Reshaping a nanobody against SecB

The target is the preprotein translocase subunit SecB from Streptococcus, possibly a single domain of it: MDKPVISLEKYEVDKINFSRTLTNEDKENGEAFDVSFSGGLTEDEKNGKVTISVTCIDKETFRKATVTVSGYFLINDTENIKEFLIVNGSAIIFPYVRSILSMVTSFDSETALLIPTVNILDIMKDKSEPK

The starting nanobody, numbered sequentially along its chain: QVQLQESGGGLVQAGGSLRLSCAASGTDIGYNNMGWYRQAPGKERELVAGIRLGSKANYADSVKGRFTISRDNAKNTVYLQMNSLKPEDTAVYYCAVSKLRISLNGKQKYYWGQGTQVTVSS

In silico complex, binder last:
Amino acid sequence: MDKPVISLEKYEVDKINFSRTLTNEDKENGEAFDVSFSGGLTEDEKNGKVTISVTCIDKETFRKATVTVSGYFLINDTENIKEFLIVNGSAIIFPYVRSILSMVTSFDSETALLIPTVNILDIMKDKSEPK
Amino acid sequence: QVQLQESGGGLVQAGGSLRLSCAASGTDIGYNNMGWYRQAPGKERELVAGIRLGSKANYADSVKGRFTISRDNAKNTVYLQMNSLKPEDTAVYYCAVSKLRISLNGKQKYYWGQGTQVTVSS
């Protein structure tokens, strides 16, 4: 049985923000769904961190929600450690981000916002590049 | 803030070689998609070579087999090795970074360097 290359040691919710106040920028240029990903490693490369931040804007109900979660991973030796960490680490912690966002947007009488299913491997593809 | 600095351009005879460098600051290139683009006078900017997470490279058909993109994560630098240069490779070459994002309606956001001129004489 192969050893896992990364294993989740813990995760932390860094930010939950919910507002019914949209800025003019939100109204004009805001994305209904926008997810960003980042990673980090300790100097000895034995521990890694993956952070996912989701922002959702529902213009019909004037709701803006932001959820940021960081996962902390123990790393075994591997090639392309940064790629492995960000792709696999994001896939491990994304369900928490999705669940928290749904929960945060379900506290009032409005319909909860649900992040569409995303394939994390899509961050590896150039599908949306202009050329 | 993200900043990209290209270097290594210049004048070279057809059949020659150049290596372009792009030093990045304000972001870790190991967690981003990087690319080299070029723009000849009167033409639209076009992708020449891209390198993504996992060091997967892709190339425009016109440069396959002649150009090689690579990166050195320790130096936070991306390279474009250009061999067998042709006059039609003459252009300003730009380094670009695209951060990892998924958006339903948004386009990828690119950060660009200032460009470096490559001129290939016949």

All structures and binding effects here are computed, not measured, and could be wrong.

Q: What does Y31F+R52T+L100G, one substitution in each of the nanobody's binding loops, do to the starting design?

A: It ranks about the same, so the start is kept. Neither sequence settles into a reliable placement on the target, leaving no contacts to compare.

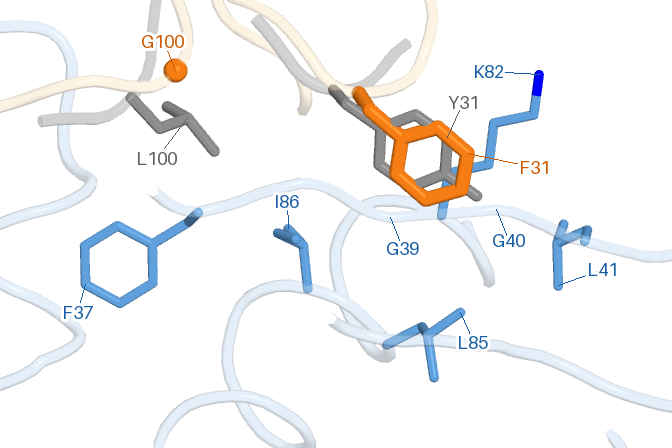
Y31F and L100G near target F37, G39 to L41, K82, L85 and I86, with old side chains gray, new ones orange and target residues blue. Each close-up shows one of several predicted models, with close polar atoms joined by dashes; only those that persist from model to model count as bonds in the text.

Q: What about R101G+G106H, both in CDR3?

A: This design scores below the start. It trades a long positive side chain for glycine and adds a ring farther along, but with the binding position still uncertain, contacts cannot explain the drop.

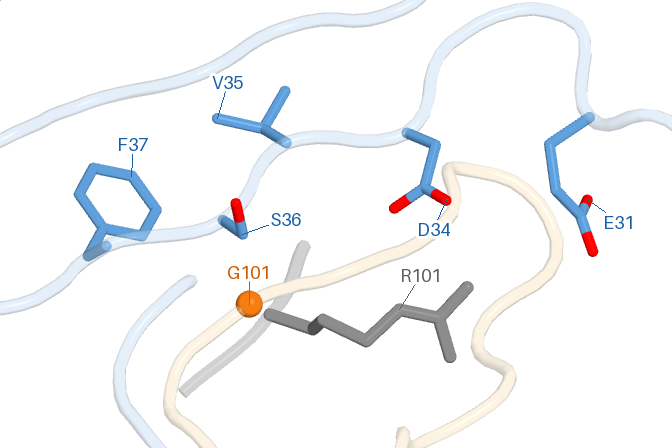
R101G beside target E31 and D34 to F37.

Q: How does G30R+L53H+S103A, spread across all three loops, compare?

A: The calculation disfavors it. Again there is no trustworthy model of the complex to say why, and the start stays in place.

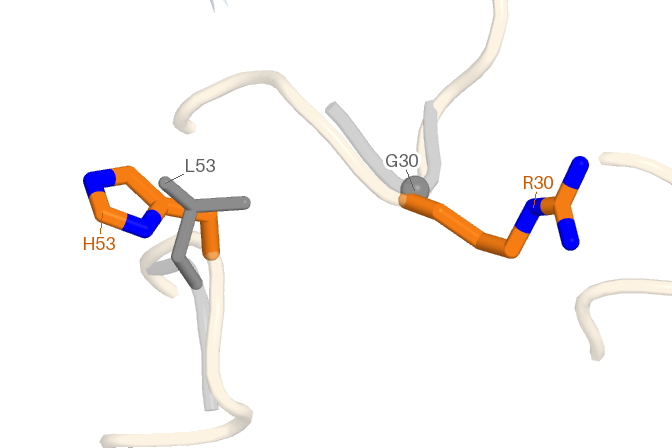
L53H and G30R, with the old binder laid onto the new pose and no target residue near enough to draw.

Q: Suppose the start receives Y31F in CDR1 and I102V in CDR3?

A: Y31F+I102V ranks better and becomes the best design so far. A well-defined complex appears. Binder F31 lies against target G39, G40, L41, K82, L85 and I86, while binder V102 forms a backbone-to-backbone hydrogen bond with target V35. Glycines leave room for a ring, and the neighboring hydrocarbon probably suits phenylalanine better than tyrosine with its polar hydroxyl. Yet Y31F gave no such complex in the first design, so its effect seems to depend on the accompanying substitutions.

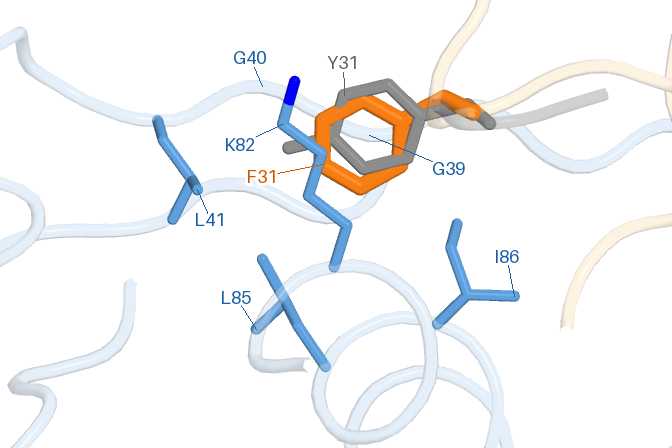
Y31F with target G39, G40, L41, K82, L85 and I86.

Q: Building on that, what comes of R52K+N58G in CDR2 together with L104V in CDR3?

A: The ranking is essentially level, and nothing is carried forward. Binder R52 only grazed target M124 to K127, whereas K52 forms a salt bridge with target E129. Binder V104 extends the contact with target F33 to E31 and A32 and adds backbone hydrogen bonds. However, G58 gives up the asparagine's contact with target D126. Gains and losses may cancel.

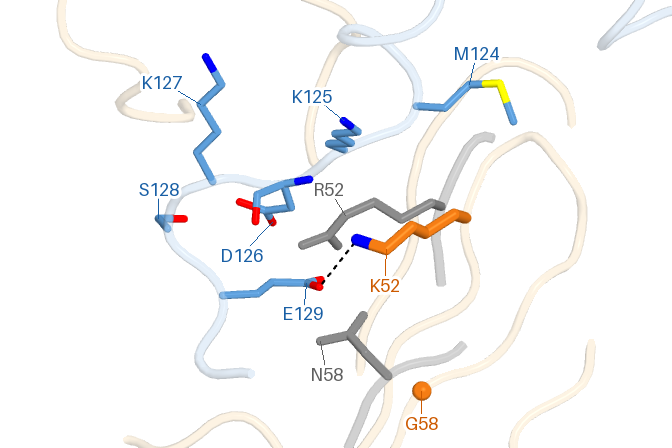
R52K and N58G along target M124 to E129.

Q: Where does F31I+N58Q+N105L land?

A: Far below the best design so far. The complex is no longer reliably predicted. Binder F31 had covered the patch around target G39 and I86, N58 had touched target D126, and N105 had a hydrogen bond through the backbone with target E31. Branched isoleucine may be a poor stand-in for a flat ring, though the other substitutions could share the blame.

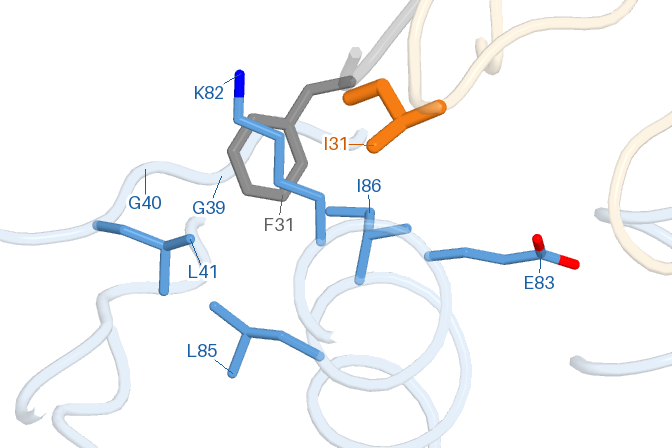
F31I among target G39 to L41, K82, E83, L85 and I86.

Q: And F31Y+N105G, which returns position 31 to tyrosine?

A: This also ranks far worse, with no dependable placement. The hydroxyl may be unwelcome on the largely nonpolar patch that binder F31 occupied. Glycine could also loosen CDR3 where N105 met target E31, so the two effects cannot be separated.

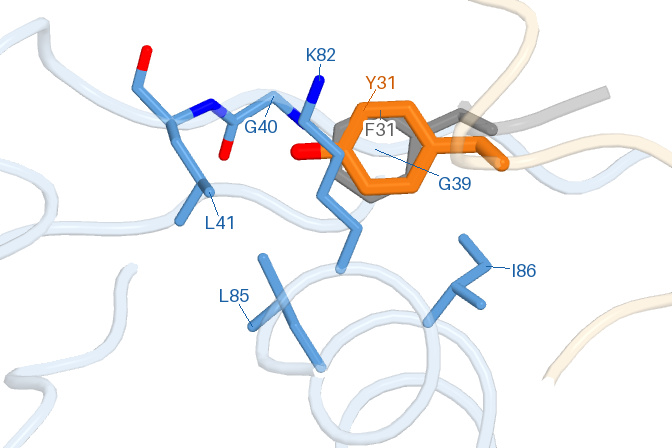
F31Y facing target G39 to L41, K82, L85 and I86.

Q: What happens with G54L+L100G, adding a side chain in CDR2 and removing one in CDR3?

A: The calculation favors it, and it becomes the best design so far. Binder G54 hardly reached the target, but L54 nestles against target E83, F84, V87 and K125, with a hydrogen bond through the backbone to E83. Binder G100 loses the leucine's side-chain contact with target F37 and I86 but keeps the backbone pairing with F37.

The whole nanobody shifts. Binder L53 reaches target V87, R71 meets target E83, and N33 bonds to the backbone of target M124. Meanwhile, binder F31 leaves target L41 and L85, and N105 releases target E31. Covering the nonpolar helix surface plausibly helps, and the smaller residue at 100 may permit the move.

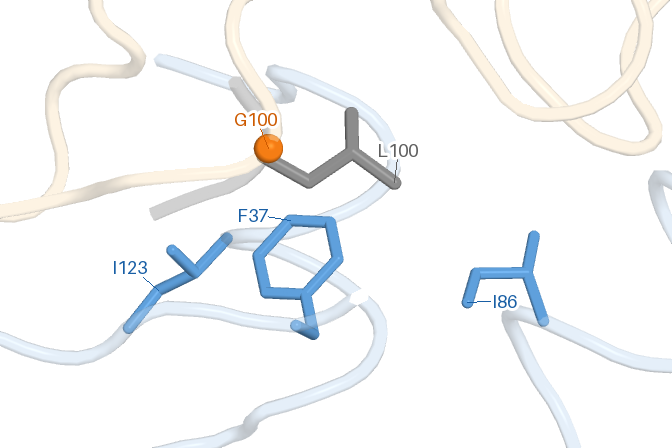
L100G near target F37, I86 and I123.

Q: On this new footing, how does S55L+N105S+K109Y fare?

A: It scores above its parent, and all three substitutions are kept. In CDR2, binder L55 rests against target K125, which serine only brushed. Lysine's long hydrocarbon stem makes a reasonable partner for leucine. In CDR3, S105 hydrogen-bonds to target E31, where N105 no longer had a stable contact. Binder Y109 exchanges the lysine's salt bridge with target E31 for a hydrogen bond to target D34.

Elsewhere, binder R52 pairs with target E129 and N58 engages target S128 and P130, while R101 leaves target S36 and Q108 leaves target M124. No single substitution can claim the gain.

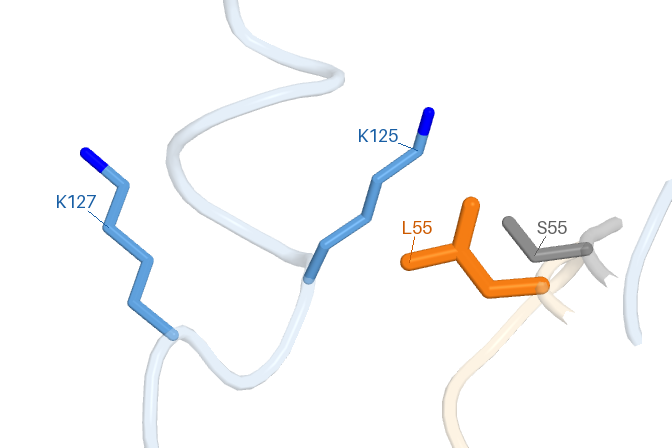
S55L beside target K125 and K127.

Q: What follows from D28P+G30Y in CDR1?

A: A large drop in rank, and the model loses its firm placement. Binder D28 had a salt bridge with target K82, which proline cannot make. Binder G30 lay at the fringe of target K82 and E83, where tyrosine may be too bulky. Either substitution could also distort the loop carrying F31.

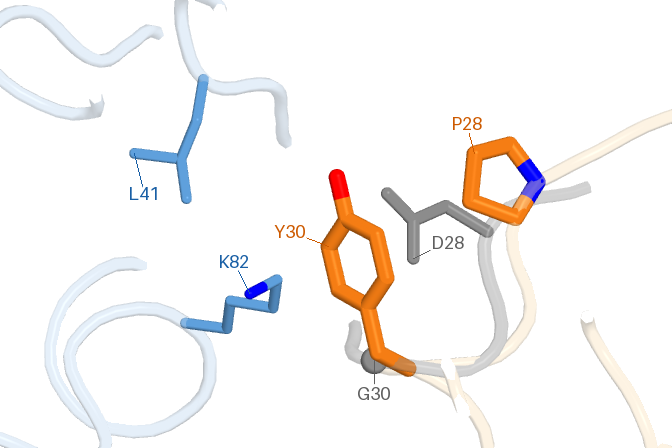
G30Y and D28P near target L41 and K82.

Q: Take L53Y+S105K, with a larger side chain at both positions. How does it rank?

A: Worse than the best design so far. Binder Y53 keeps the leucine's contacts with target E83, I86 and V87 and also reaches F37, M124 and K125. Binder K105, despite its complementary charge, only skims target E31, where serine made a hydrogen bond. That loss may be the cost, or the ring may crowd its site. Touching more residues does not guarantee a higher rank.

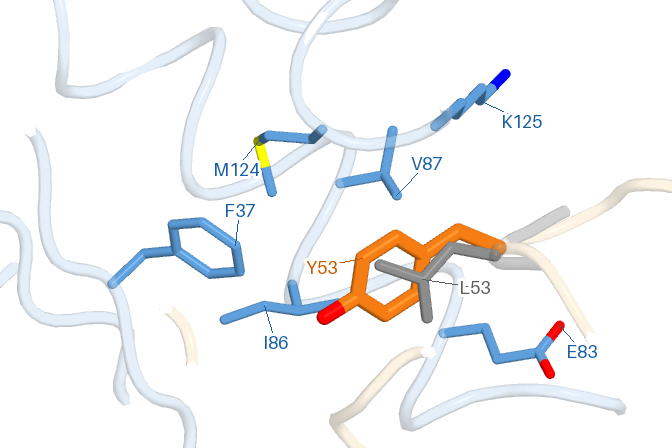
L53Y with target F37, E83, I86, V87, M124 and K125.

Q: What is the result of F31W+V102N?

A: It is strongly disfavored, and the binding position becomes uncertain. Tryptophan may be too large for binder F31's site by target G39, G40, K82 and I86. Asparagine puts a polar amide where binder V102 touched nonpolar target I123, next to its backbone bond with target V35. Either could be responsible.

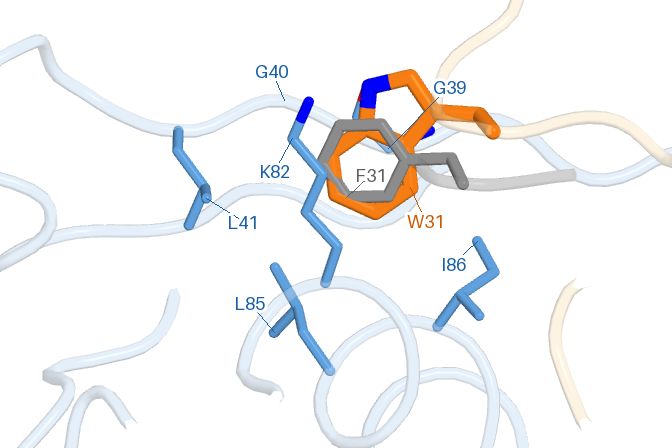
F31W against target G39 to L41, K82, L85 and I86.

Q: How about N33P+R52T+V102I, one in each loop?

A: This design ranks worse. Binder P33 touches target I123 and M124 but lacks the asparagine's hydrogen bond to the M124 backbone. Binder T52 cannot retain the salt bridge to target E129. Binder I102 still pairs with target V35, but its side chain meets target F37 and V118 instead of I123. The nanobody shifts, and its L54 loses the bond to target E83. The lost polar contacts are a plausible cause. The complex remains defined, so valine at 102 is not essential for that.

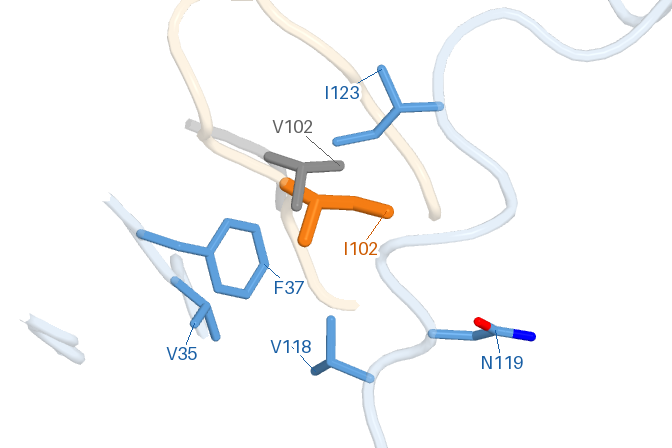
V102I among target V35, F37, V118, N119 and I123.

Q: What does the calculation make of F31E+R101N+S103Y?

A: It scores far below the best design so far, with no convincing placement. Glutamate brings charge to the mostly nonpolar site of binder F31. Asparagine removes binder R101's salt bridge to target D34, and tyrosine replaces the small S103 that hydrogen-bonded to target E31. Each is a plausible liability.

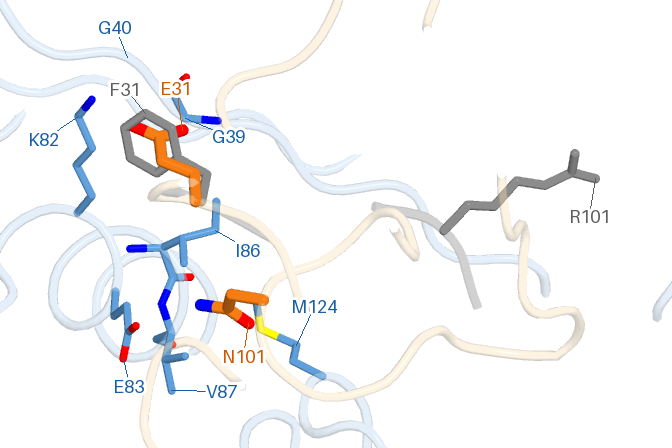
F31E and R101N, laid onto the earlier design's pose, with target G39, G40, K82, E83, I86, V87 and M124.

Q: Now consider L54G+Y109D. Where does it stand?

A: It ranks lower. Binder G54 keeps the backbone hydrogen bond to target E83 but loses the leucine's contact with E83, F84 and V87, and neighboring L53 also leaves E83 and V87. Binder D109 makes no lasting contact, and its negative charge is a poor match for target D34, the tyrosine's partner. The result fits a role for L54's side chain without isolating it.

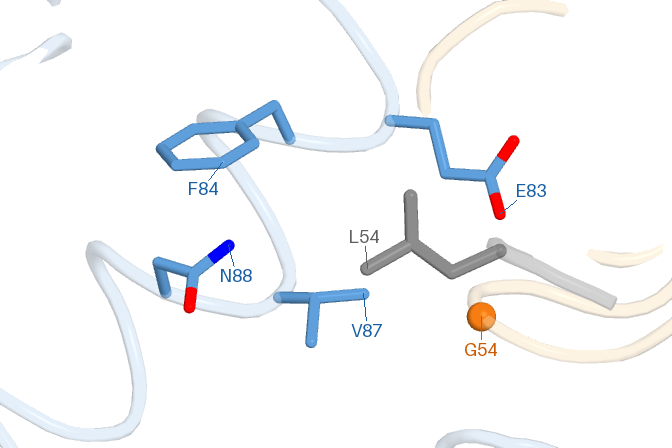
L54G beside target E83, F84, V87 and N88.

Q: And what of Y59V+Y109V?

A: The calculation disfavors this pair. Binder position 59, in CDR2, only brushes target P130 with either side chain, whereas V109 cannot make the tyrosine's hydrogen bond to target D34. Binder L104 and S105 also lose hydrogen bonds to target F33 and E31, and N58 to target S128, although Q108 gains bonds to the backbone of target I123 and M124. Position 109 seems the likelier cause, perhaps because tyrosine steadies CDR3.

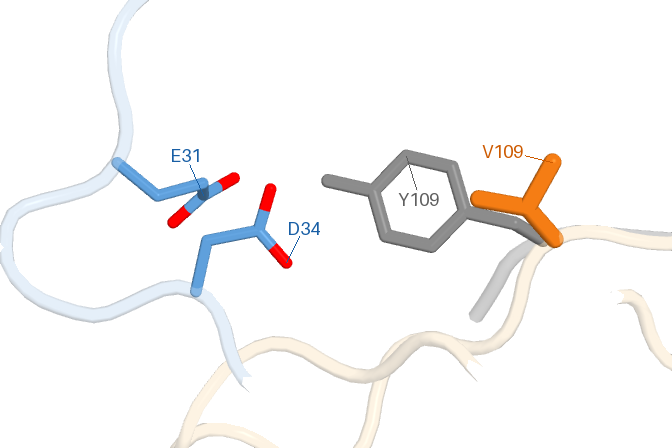
Y109V near target E31 and D34.

The best design overall carries Y31F+G54L+S55L+L100G+I102V+N105S+K109Y and ranks far above the start, with a confidently predicted interface: QVQLQESGGGLVQAGGSLRLSCAASGTDIGFNNMGWYRQAPGKERELVAGIRLLLKANYADSVKGRFTISRDNAKNTVYLQMNSLKPEDTAVYYCAVSKGRVSLSGKQYYYWGQGTQVTVSS

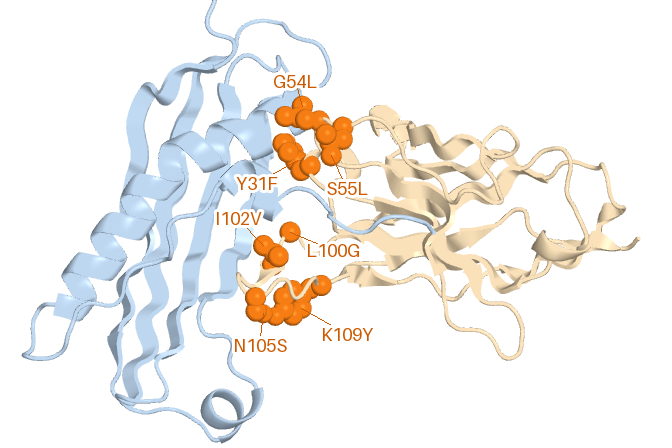
The final complex, with the target pale blue, the binder pale orange and side chains that differ from the start as orange spheres.

So what does this target want? The predictions favor nonpolar side chains along its K82 to V87 helix: phenylalanine at binder position 31, which also covers target G39 and G40, and leucines at 53 and 54. Another leucine at 55 rests on target K125. They also favor CDR3 pairing backbone to backbone with target F37, V35 and F33, through binder G100, V102 and L104.

Around this core, the favored design matches charges: binder D28 with target K82, R52 with target E129, framework R71 with target E83, and R101 with target D34. Binder hydroxyls at S103, S105 and Y109 serve target E31 and D34, while binder N33 and N58 bond to the backbone of the target's tail.

The predictions argue against replacing binder F31 with a polar, charged, branched or larger residue, putting a polar side chain at 102, stripping L54 or Y109, and giving up salt bridges. Every substitution came in combination with others, so these preferences remain inferences.